What an antibody Fv needs to hold a LprI family protein: sixteen variants compared

The binder covers a patch where several helices meet a pair of loops. The helices offer a greasy groove with acidic and basic side chains around it, and one loop exposes much of its backbone. The target is a lysozyme inhibitor LprI family protein from Neisseriaceae, and the binder is an antibody Fv with a heavy chain (HC) and a light chain (LC).

Target: MFALSLSAPARAYDVEIYVDPRCKGLEGIDLADCSFHLREKAEADMKKLYRRAKAYTARKRHLRESQKLWEKFAQYECASQSLSSYAAIDFSFCYVRKMQHREKEIRRMYLYGADE
Starting design, HC then LC: VH: EVQLVESGPALVKPTQTLTLTCSFSGFSLDVYGVIVSWIRQPPGKALEWLALIEYQIDSDYITYSSSLKTRLTISKDTSKSQVVLTMTNMDPVDTATYYCARVFYLPGSNEYIIPLWGRGTLVTVSS VL: QPVLTQPPSASGTPGQRVTISCSGSSSNIGSNYVSWYQQVPGTAPKLLIYGNSKRRSGVPDRFSGSKSATSASLAISGLQSEDEADYYCAALDSSLSPPTVFGGGTKLTVL

Here is the predicted structure of the unmutated complex.
């Protein structure tokens, strides 16, 4: 028998989670809003980079298929990092970091020599 | 910036089906943890939650108010950034302002909270 | 009938403290966190309080929330004319389909 605390603290996480420095010090809904904003901005940046890579690369099918597989992988991996209920906050910070790494890969593999 | 705007008919006759569209910008429906809900408010009366749709990986989680479940359908069209609510067999008691909203789920506390609401659209059900 | 019961009205004069109650049951407030919404007539509701007592960013600290057993309370100290609005409590109800049941609302008048 497990009991939910009726006066549980605002800390929804029973374990330490990574919090992006841009959201440091925030709690509850402010932390959630910050995490979603960062994810949405990172997704917009990724979409912009993907369009640029698609226009430049001769390997358009490889880019499309690898990005589709990467998106599925990143979503499942970041969902598995959530420790209690597929917490959207934990997912968002994980996904932002995944996108930052993927952007570097896209630039290296599909945009090598494109700028300047 | 996140925006939600409701659209649909201002007047519906009894027994007809109401279709409402929530159009948004500033977020995507096909991202894990994104939740959109419909809430209504009859003139001068309390808020009533109607339906919720949440993206799950490879599927969506959908929930309806238990008292209205047989009359409601919620769906999404990601390519148009829209969520659609359909409510069958409208009656004058269904006259209300209908809101769409972005819902946040707070982990650990099992809370659904509604920090962002559309402006609402009034639907009158009358002969 | 709303699942959560609130007084239909409350009033106070500028500077006073007003308390708005919200009565529920073990399946909602007794087991779940409470949120509070402010609605100025003609506008959409705005989230004030969540997690029983946490203020949303931008909400003045004269607004406070609390919960005891199956009841919740919103207190407004230093009442101002701009606080005149309808106030709704909300909570998940474990016996109904999520996400939220709302109180009947309290019309606050600032005299």
């Amino acid at each position: 028998m497990f009991a939910l605390s009726l006066s549980a603290p605002a800390r929804a996480y029973d374990v330490e989670i990574y919090v992006d420095p841009r959201c440091k010090g925030l709690e509850g809904i402010d932390l959630a809003d910050c995490s979603f904003h960062l994810r949405e901005k990172a997704e917009a940046d990724m979409k912009k980079l993907y369009r640029r890579a698609k226009a430049y690369t001769a390997r358009k099918r490889h880019l499309r298929e690898s990005q589709k597989l990467w998106e599925k992988f990143a979503q499942y991996e970041c969902a598995s990092q959530s420790l209690s209920s597929y917490a959207a906050i934990d997912f968002s910070f994980c996904y932002v970091r995944k996108m930052q790494h993927r952007e570097k890969e896209i630039r290296r593999m599909y945009l090598y020599g494109a700028d300047e | 910036e996140v925006q939600l705007v409701e659209s649909g008919p201002a007047l519906v006759k009894p027994t007809q089906t109401l279709t409402l569209t929530c159009s948004f910008s500033g977020f995507s429906l096909d991202v894990y943890g994104v939740i959109v809900s419909w809430i209504r408010q009859p003139p001068g009366k309390a808020l009533e939650w109607l339906a919720l749709i949440e993206y799950q990986i490879d599927s969506d989680y959908i929930t309806y108010s238990s008292s209205l479940k047989t009359r409601l359908t919620i769906s999404k069209d990601t390519s148009k950034s829209q969520v659609v609510l359909t409510m069958t067999n409208m009656d004058p008691v269904d006259t209300a302002t209908y809101y769409c909203a972005r819902v946040f789920y707070l982990p650990g506390s099992n809370e659904y909270i509604i920090p962002l609401w559309g402006r609402g659209t009034l639907v009158t059900v009358s002969s | 009938q709303p699942v959560l019961t609130q007084p239909p009205s409350a009033s106070g004069t500028p500077g006073q403290r007003v308390t708005i109650s919200c009565s529920g049951s073990s399946s909602n407030i007794g087991s779940n966190y409470v949120s509070w919404y402010q609605q100025v007539p003609g506008t959409a509701p705005k989230l004030l309080i969540y997690g029983n007592s946490k203020r949303r960013s931008g909400v003045p600290d004269r607004f406070s929330g609390s919960k005891s057993a199956t009841s919740a309370s919103l207190a407004i100290s230093g009442l101002q004319s701009e606080d005149e609005a309808d106030y709704y409590c909300a909570a998940l109800d474990s016996s109904l389909s999520p996400p939220t049941v709302f109180g009947g609302g309290t019309k606050l008048t600032v005299l």

Residues are counted straight along each chain shown, not by an antibody numbering scheme. Binder residues carry HC or LC; any residue without a label is the target's. The groove is lined by I29, A32, F36 and I89, the charges include D33, R39, E40 and K72, and the exposed loop runs from S82 to Y86. Every structure and outcome here was computed, not measured. The starting design had no binding pose the model could trust, so its contacts can't be described.

1. The first variant carried HC P107->R, in CDR-H3. Introducing it was predicted to give tighter binding than the start, so it became the best design so far. R107 lay against Y13 and A87, and its side chain hydrogen-bonded to the backbone of S82. A likely reason is that arginine can hydrogen-bond through its side chain, which proline cannot.

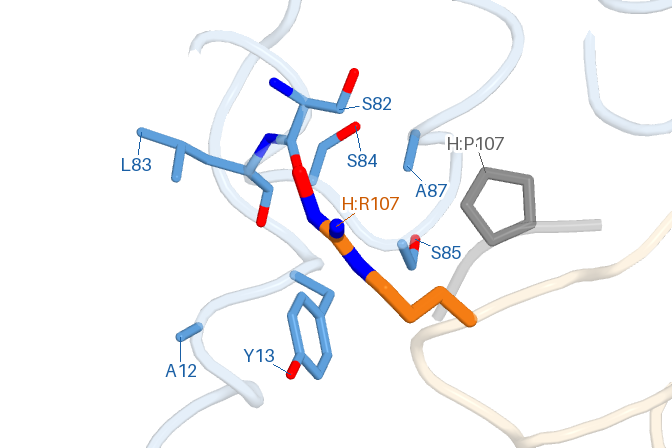
HC P107->R, with the old side chain in gray, the new one in orange and the target's residues, including Y13, S82 and A87, in blue. Dashes in these pictures mark polar contacts in a single prediction; only those that persist from model to model count as bonds in the text.

2. The next variant combined HC I57->V (CDR-H2) with HC R102->K and HC P115->L (both CDR-H3). With all three engineered in, the target was expected to find the binder a tighter partner, and the set was carried forward. V57 kept the packing on Q75 and Y76. K102 kept the salt bridge with E40 but gave up contact with F36. L115 still touched I29 and added F36, so extra greasy contact may have helped, though this variant alone can't say which mutation mattered.

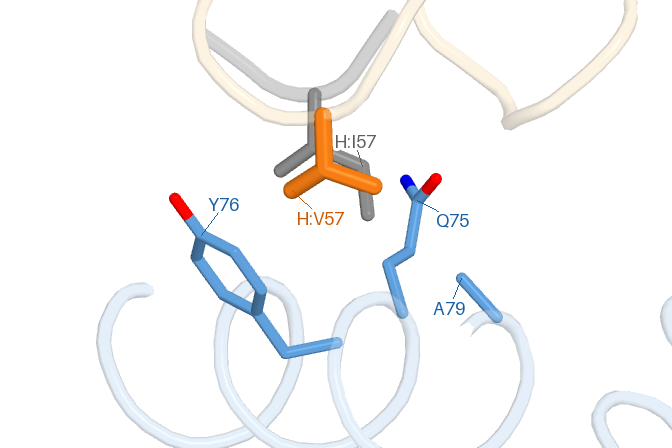
HC I57->V beside Q75, Y76 and A79.

3. This variant carried HC D30->I (CDR-H1), HC R107->A and LC Y50->F (framework). With them, the binder likely ranked far below the best design so far, which was kept. Before, HC D30 made a backbone hydrogen bond to Q75, HC R107 held the backbone of S82, L83 and S84, and the LC Y50 side chain bonded to the backbone of I29. Afterward the model had no trustworthy pose. Alanine and phenylalanine can't make those side-chain hydrogen bonds, which may be part of the reason, but the three effects can't be separated.

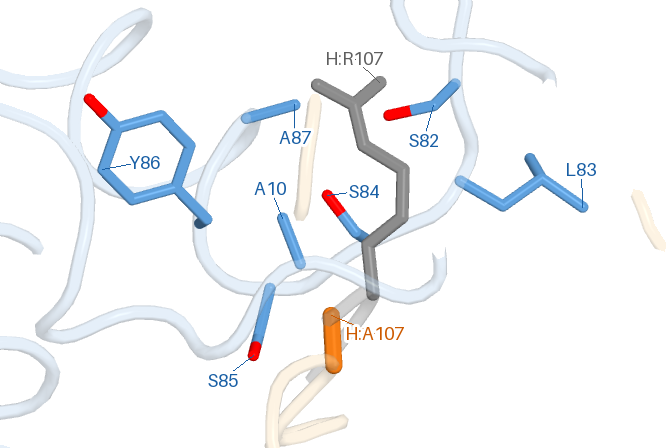
HC R107->A near S82, L83, S84, S85 and A87.

4. Here HC L115->D was paired with LC R56->S (CDR-L2). Introducing both was predicted to give much looser binding, and the best design so far stayed in place. L115 had packed on I29 and F36, while LC R56 had packed on I29 and formed a salt bridge with D33. No reliable pose remained. The pair put a charge beside greasy residues and removed the partner of D33; either could plausibly hurt.

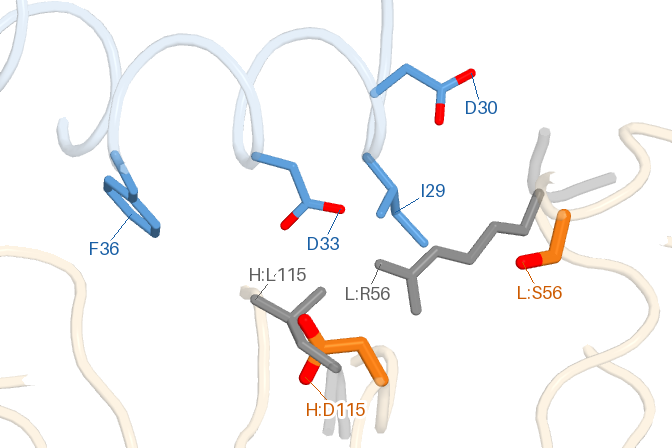
HC L115->D and LC R56->S near I29, D30, D33 and F36.

5. This variant changed two CDR-H2 residues, HC Y55->H and HC V57->I. With both engineered in, the target was expected to find the binder a looser partner, so neither was kept. H55 only grazed Q75, as Y55 had, and I57 packed on Q75 and Y76 just as V57 did. The recorded change was elsewhere: HC R107 lost its hydrogen bonds to the backbone of L83 and S84. The contacts don't show why.

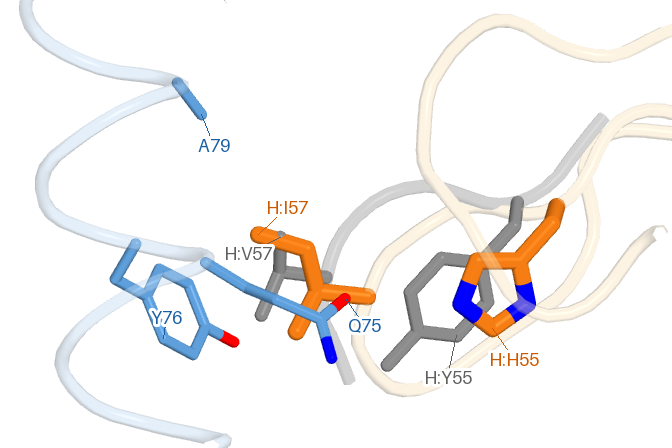
HC Y55->H and HC V57->I near Q75, Y76 and A79.

6. Next came HC V57->I, HC S59->P (CDR-H2) and HC L115->P. With these, the binder likely ranked far below the best design so far, which was retained. S59 had no lasting contact to lose, but L115 had packed on I29 and F36. The trustworthy pose vanished. Proline at 59 could have stiffened the loop, and proline at 115 offers a smaller greasy surface than leucine, but the variant doesn't isolate either.

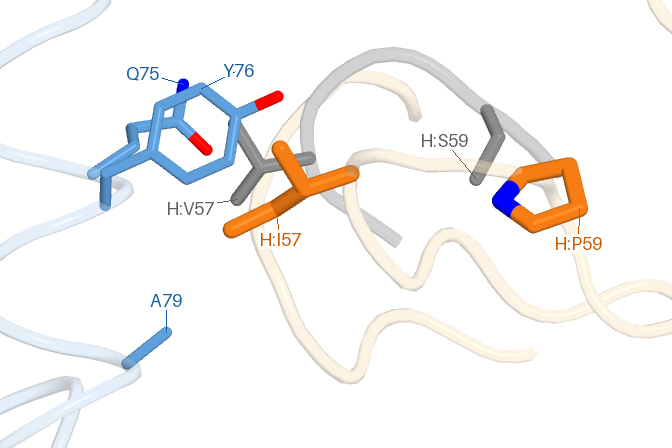
HC V57->I and HC S59->P near Q75, Y76 and A79.

7. This variant held HC F27->E (CDR-H1), HC D58->N (CDR-H2) and LC R56->K. Introducing them was predicted to give looser binding, and the best design so far was unchanged. E27 gained a salt bridge with R39 but sat close to E40, which has the same charge. N58 kept a hydrogen bond to Y76 but lost the salt bridge with K72, as expected for a neutral side chain. K56 kept both the I29 packing and the D33 salt bridge, so the contacts give little reason to blame it.

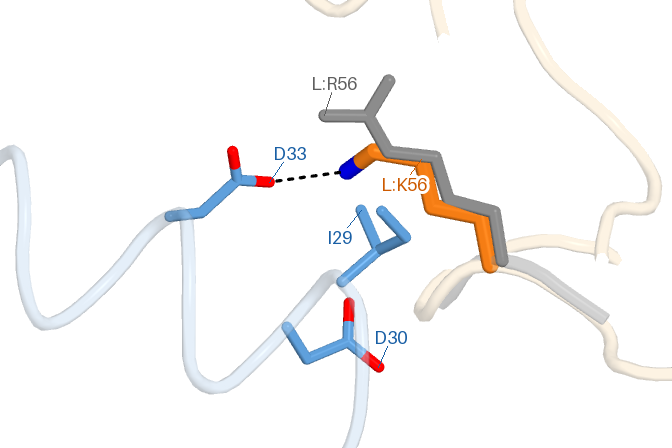
LC R56->K near I29, D30 and D33.

8. Two neighbors in CDR-H2 changed here, HC V57->N and HC D58->S. With both engineered in, the target was expected to find the binder a looser partner, and they were dropped. N57 traded the packing on Q75 and Y76 for a slight touch on A79. S58 had no lasting contact, where D58 had held K72 and Y76. Losing both greasy contact and a charge pair probably contributed, in unknown shares.

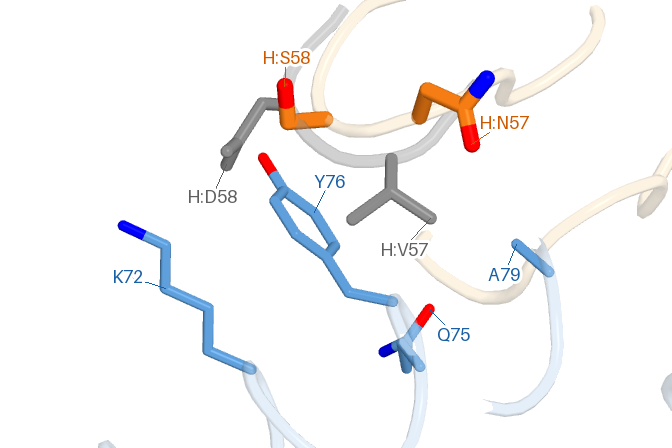
HC V57->N and HC D58->S near K72, Q75, Y76 and A79.

9. This variant carried HC Y32->R (CDR-H1) and HC F104->G (CDR-H3). With them, the binder likely ranked far below the best design so far, which stayed. Y32 had packed on A79 and F91 and made a backbone hydrogen bond to Q75; F104 had filled the groove against I29, A32, F36 and I89. No dependable pose survived. Glycine has no side chain to fill that groove, a plausible reason, though Y32->R may share the blame.

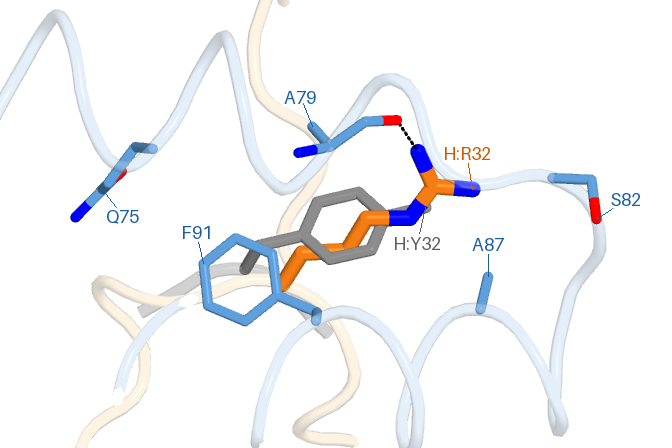
HC Y32->R near Q75, A79, S82, A87 and F91.

10. HC L115->D was then tried with LC Y50->F. Introducing the pair was predicted to give much looser binding, and the best design so far was kept. L115 had packed on I29 and F36; LC Y50 had packed on G28 and I29 and hydrogen-bonded to the backbone of I29. The pose again became unreliable. Aspartate is a poor match for greasy neighbors, while phenylalanine lacks tyrosine's hydroxyl, so both changes are suspects.

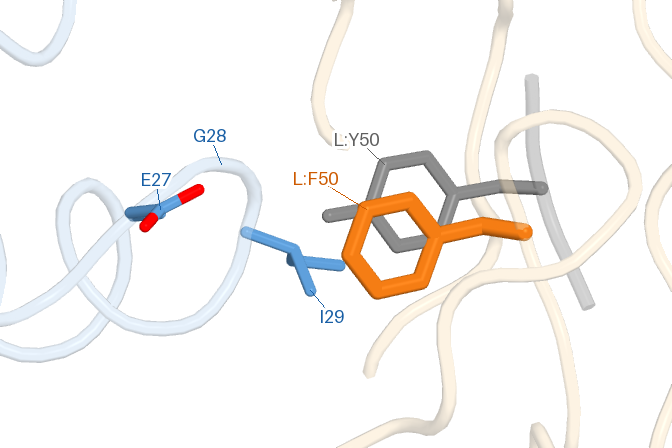
LC Y50->F near E27, G28 and I29.

11. This variant brought in HC V57->I and HC K102->R. With both engineered in, the target was expected to find the binder a tighter partner, and they were carried forward. I57 kept the packing on Q75 and Y76, and R102 kept the salt bridge with E40 despite lying near the like-charged R39. The contacts barely explain the gain. The two mutations restored the starting residues, leaving P115->L as the only difference from the first variant, so that leucine looks helpful by itself.

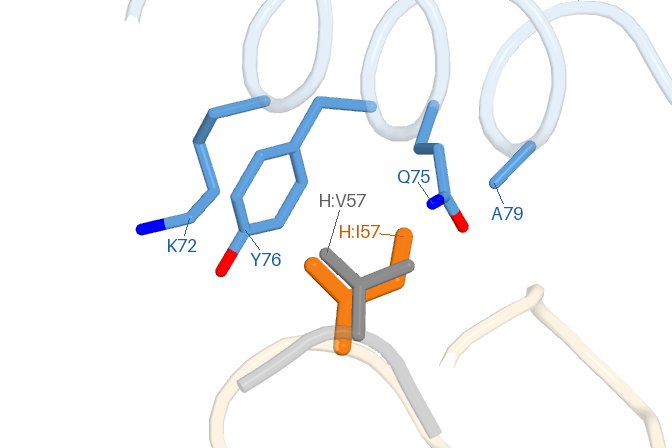
HC V57->I near K72, Q75, Y76 and A79.

12. A single mutation followed, HC V34->E in CDR-H1. With it, the binder likely ranked alongside the best design so far, and it was not carried forward. V34 had only brushed R39, whereas E34 formed a salt bridge with it. Meanwhile HC R107 lost its hydrogen bond to the backbone of L83, which may have offset the new charge pair.

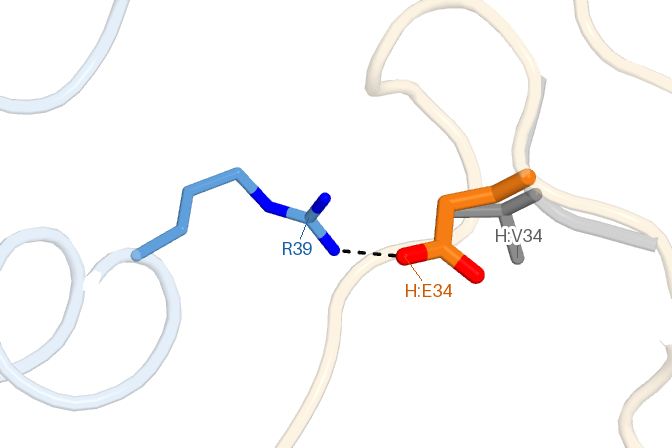
HC V34->E near R39.

13. Two CDR-H1 mutations came next, HC G26->R and HC D30->P. Introducing them was predicted to give much looser binding, so the best design so far remained. The binder shifted on the target, and neither new residue kept a lasting contact. The backbone hydrogen bonds from HC D30 and HC Y32 to Q75 disappeared, as did the HC D58 salt bridge with K72. New contacts, including one between LC R56 and the target's D30, evidently didn't compensate. Proline's rigid ring may have disturbed the loop, but G26->R can't be excluded.

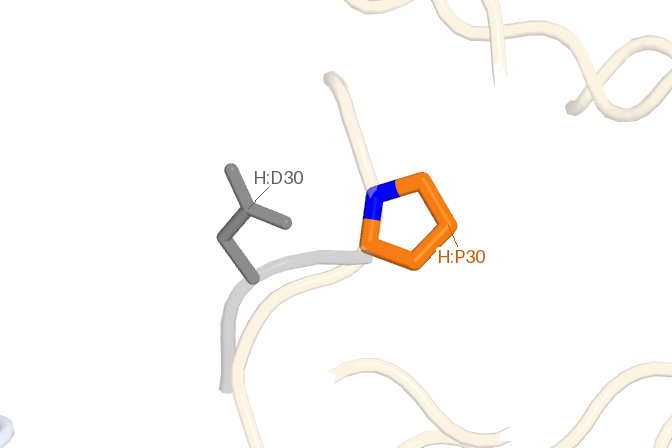
HC D30->P, with the old binder laid onto the new pose and no target residue close enough to be drawn.

14. This variant put HC V34->E together with HC L106->I (CDR-H3). With both engineered in, the target was expected to find the binder a tighter partner, and both were carried forward. E34 paired with R39, though near the like-charged E40. I106 packed on Y86 as L106 had, and HC F104 now reached Y86 too. Since V34->E alone had made no real difference, L106->I probably supplied much of the gain, at least alongside E34.

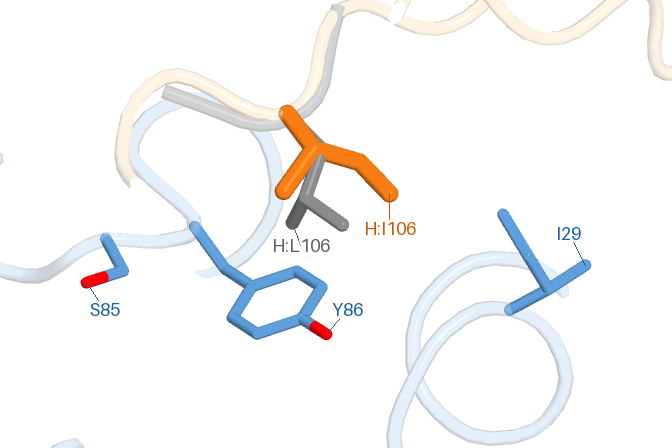
HC L106->I near I29, S85 and Y86.

15. Here HC I57->H and HC I106->N were combined. With them, the binder likely ranked far below the best design so far, which was kept. H57 packed on Y76 and A79 but lost Q75 and a backbone hydrogen bond to Y76. N106 still touched Y86 and hydrogen-bonded to it. Elsewhere, the HC D58 salt bridge with K72 and the HC G108 backbone bond with S85 were lost. More polar side chains in greasy spots may be the problem, but the two weren't separated.

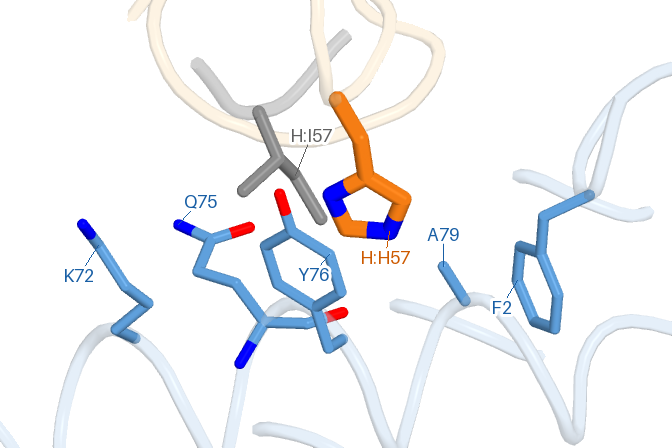
HC I57->H near F2, K72, Q75, Y76 and A79.

16. The last variant paired HC Y32->W with HC F104->E. Introducing both was predicted to give looser binding, so neither was kept. W32 held A79, F91 and the backbone hydrogen bond to Q75, and also touched L4, S82 and A87. E104, however, kept only I29 of the groove contacts F104 had made, and LC L47 lost its packing on I29. A charged side chain in a greasy groove is the likelier culprit, though W32 wasn't tested alone.

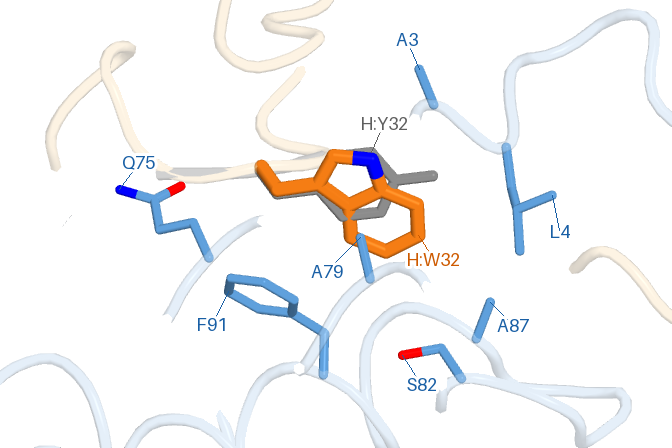
HC Y32->W near L4, Q75, A79, S82, A87 and F91.

The best design overall was therefore the one from variant 14. It differed from the start by HC V34->E, L106->I, P107->R and P115->L, and was predicted to be a far better binder, with a confident pose.

Final design, HC then LC: VH: EVQLVESGPALVKPTQTLTLTCSFSGFSLDVYGEIVSWIRQPPGKALEWLALIEYQIDSDYITYSSSLKTRLTISKDTSKSQVVLTMTNMDPVDTATYYCARVFYIRGSNEYIILLWGRGTLVTVSS VL: QPVLTQPPSASGTPGQRVTISCSGSSSNIGSNYVSWYQQVPGTAPKLLIYGNSKRRSGVPDRFSGSKSATSASLAISGLQSEDEADYYCAALDSSLSPPTVFGGGTKLTVL

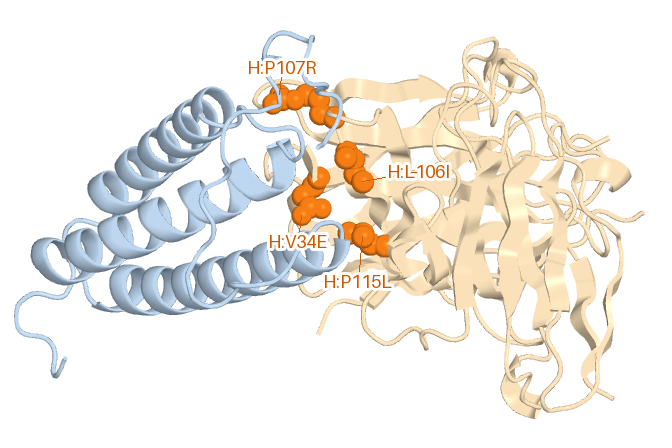
The whole final complex, with the target in pale blue, the binder in pale orange and the side chains that differ from the start as orange spheres.

So what did this target want? The predictions favored greasy side chains from CDR-H3 in the helical groove: an aromatic at HC 104, where glycine and glutamate each appeared in losing pairs, and leucine at HC 115, where it beat proline and where both variants with aspartate fell far behind. Isoleucine at HC 106 suited Y86. HC 107 favored arginine, whose side chain could hold the exposed backbone of the S82 to S84 loop.

Around that core, the predictions favored matched charges: aspartate at HC 58 for K72, arginine or lysine at HC 102 for E40, and a basic residue at LC 56 for D33. Glutamate at HC 34 paired with R39 but was neutral alone. At HC 57, isoleucine and valine both packed well, while asparagine and histidine came only in losing pairs. HC D30, HC Y32 and LC Y50 seemed worth keeping, though each was only changed alongside something else. What to avoid, on these predictions, is charge or lost bulk in the groove, neutral swaps at the salt bridges, and proline in the loops that touch the target.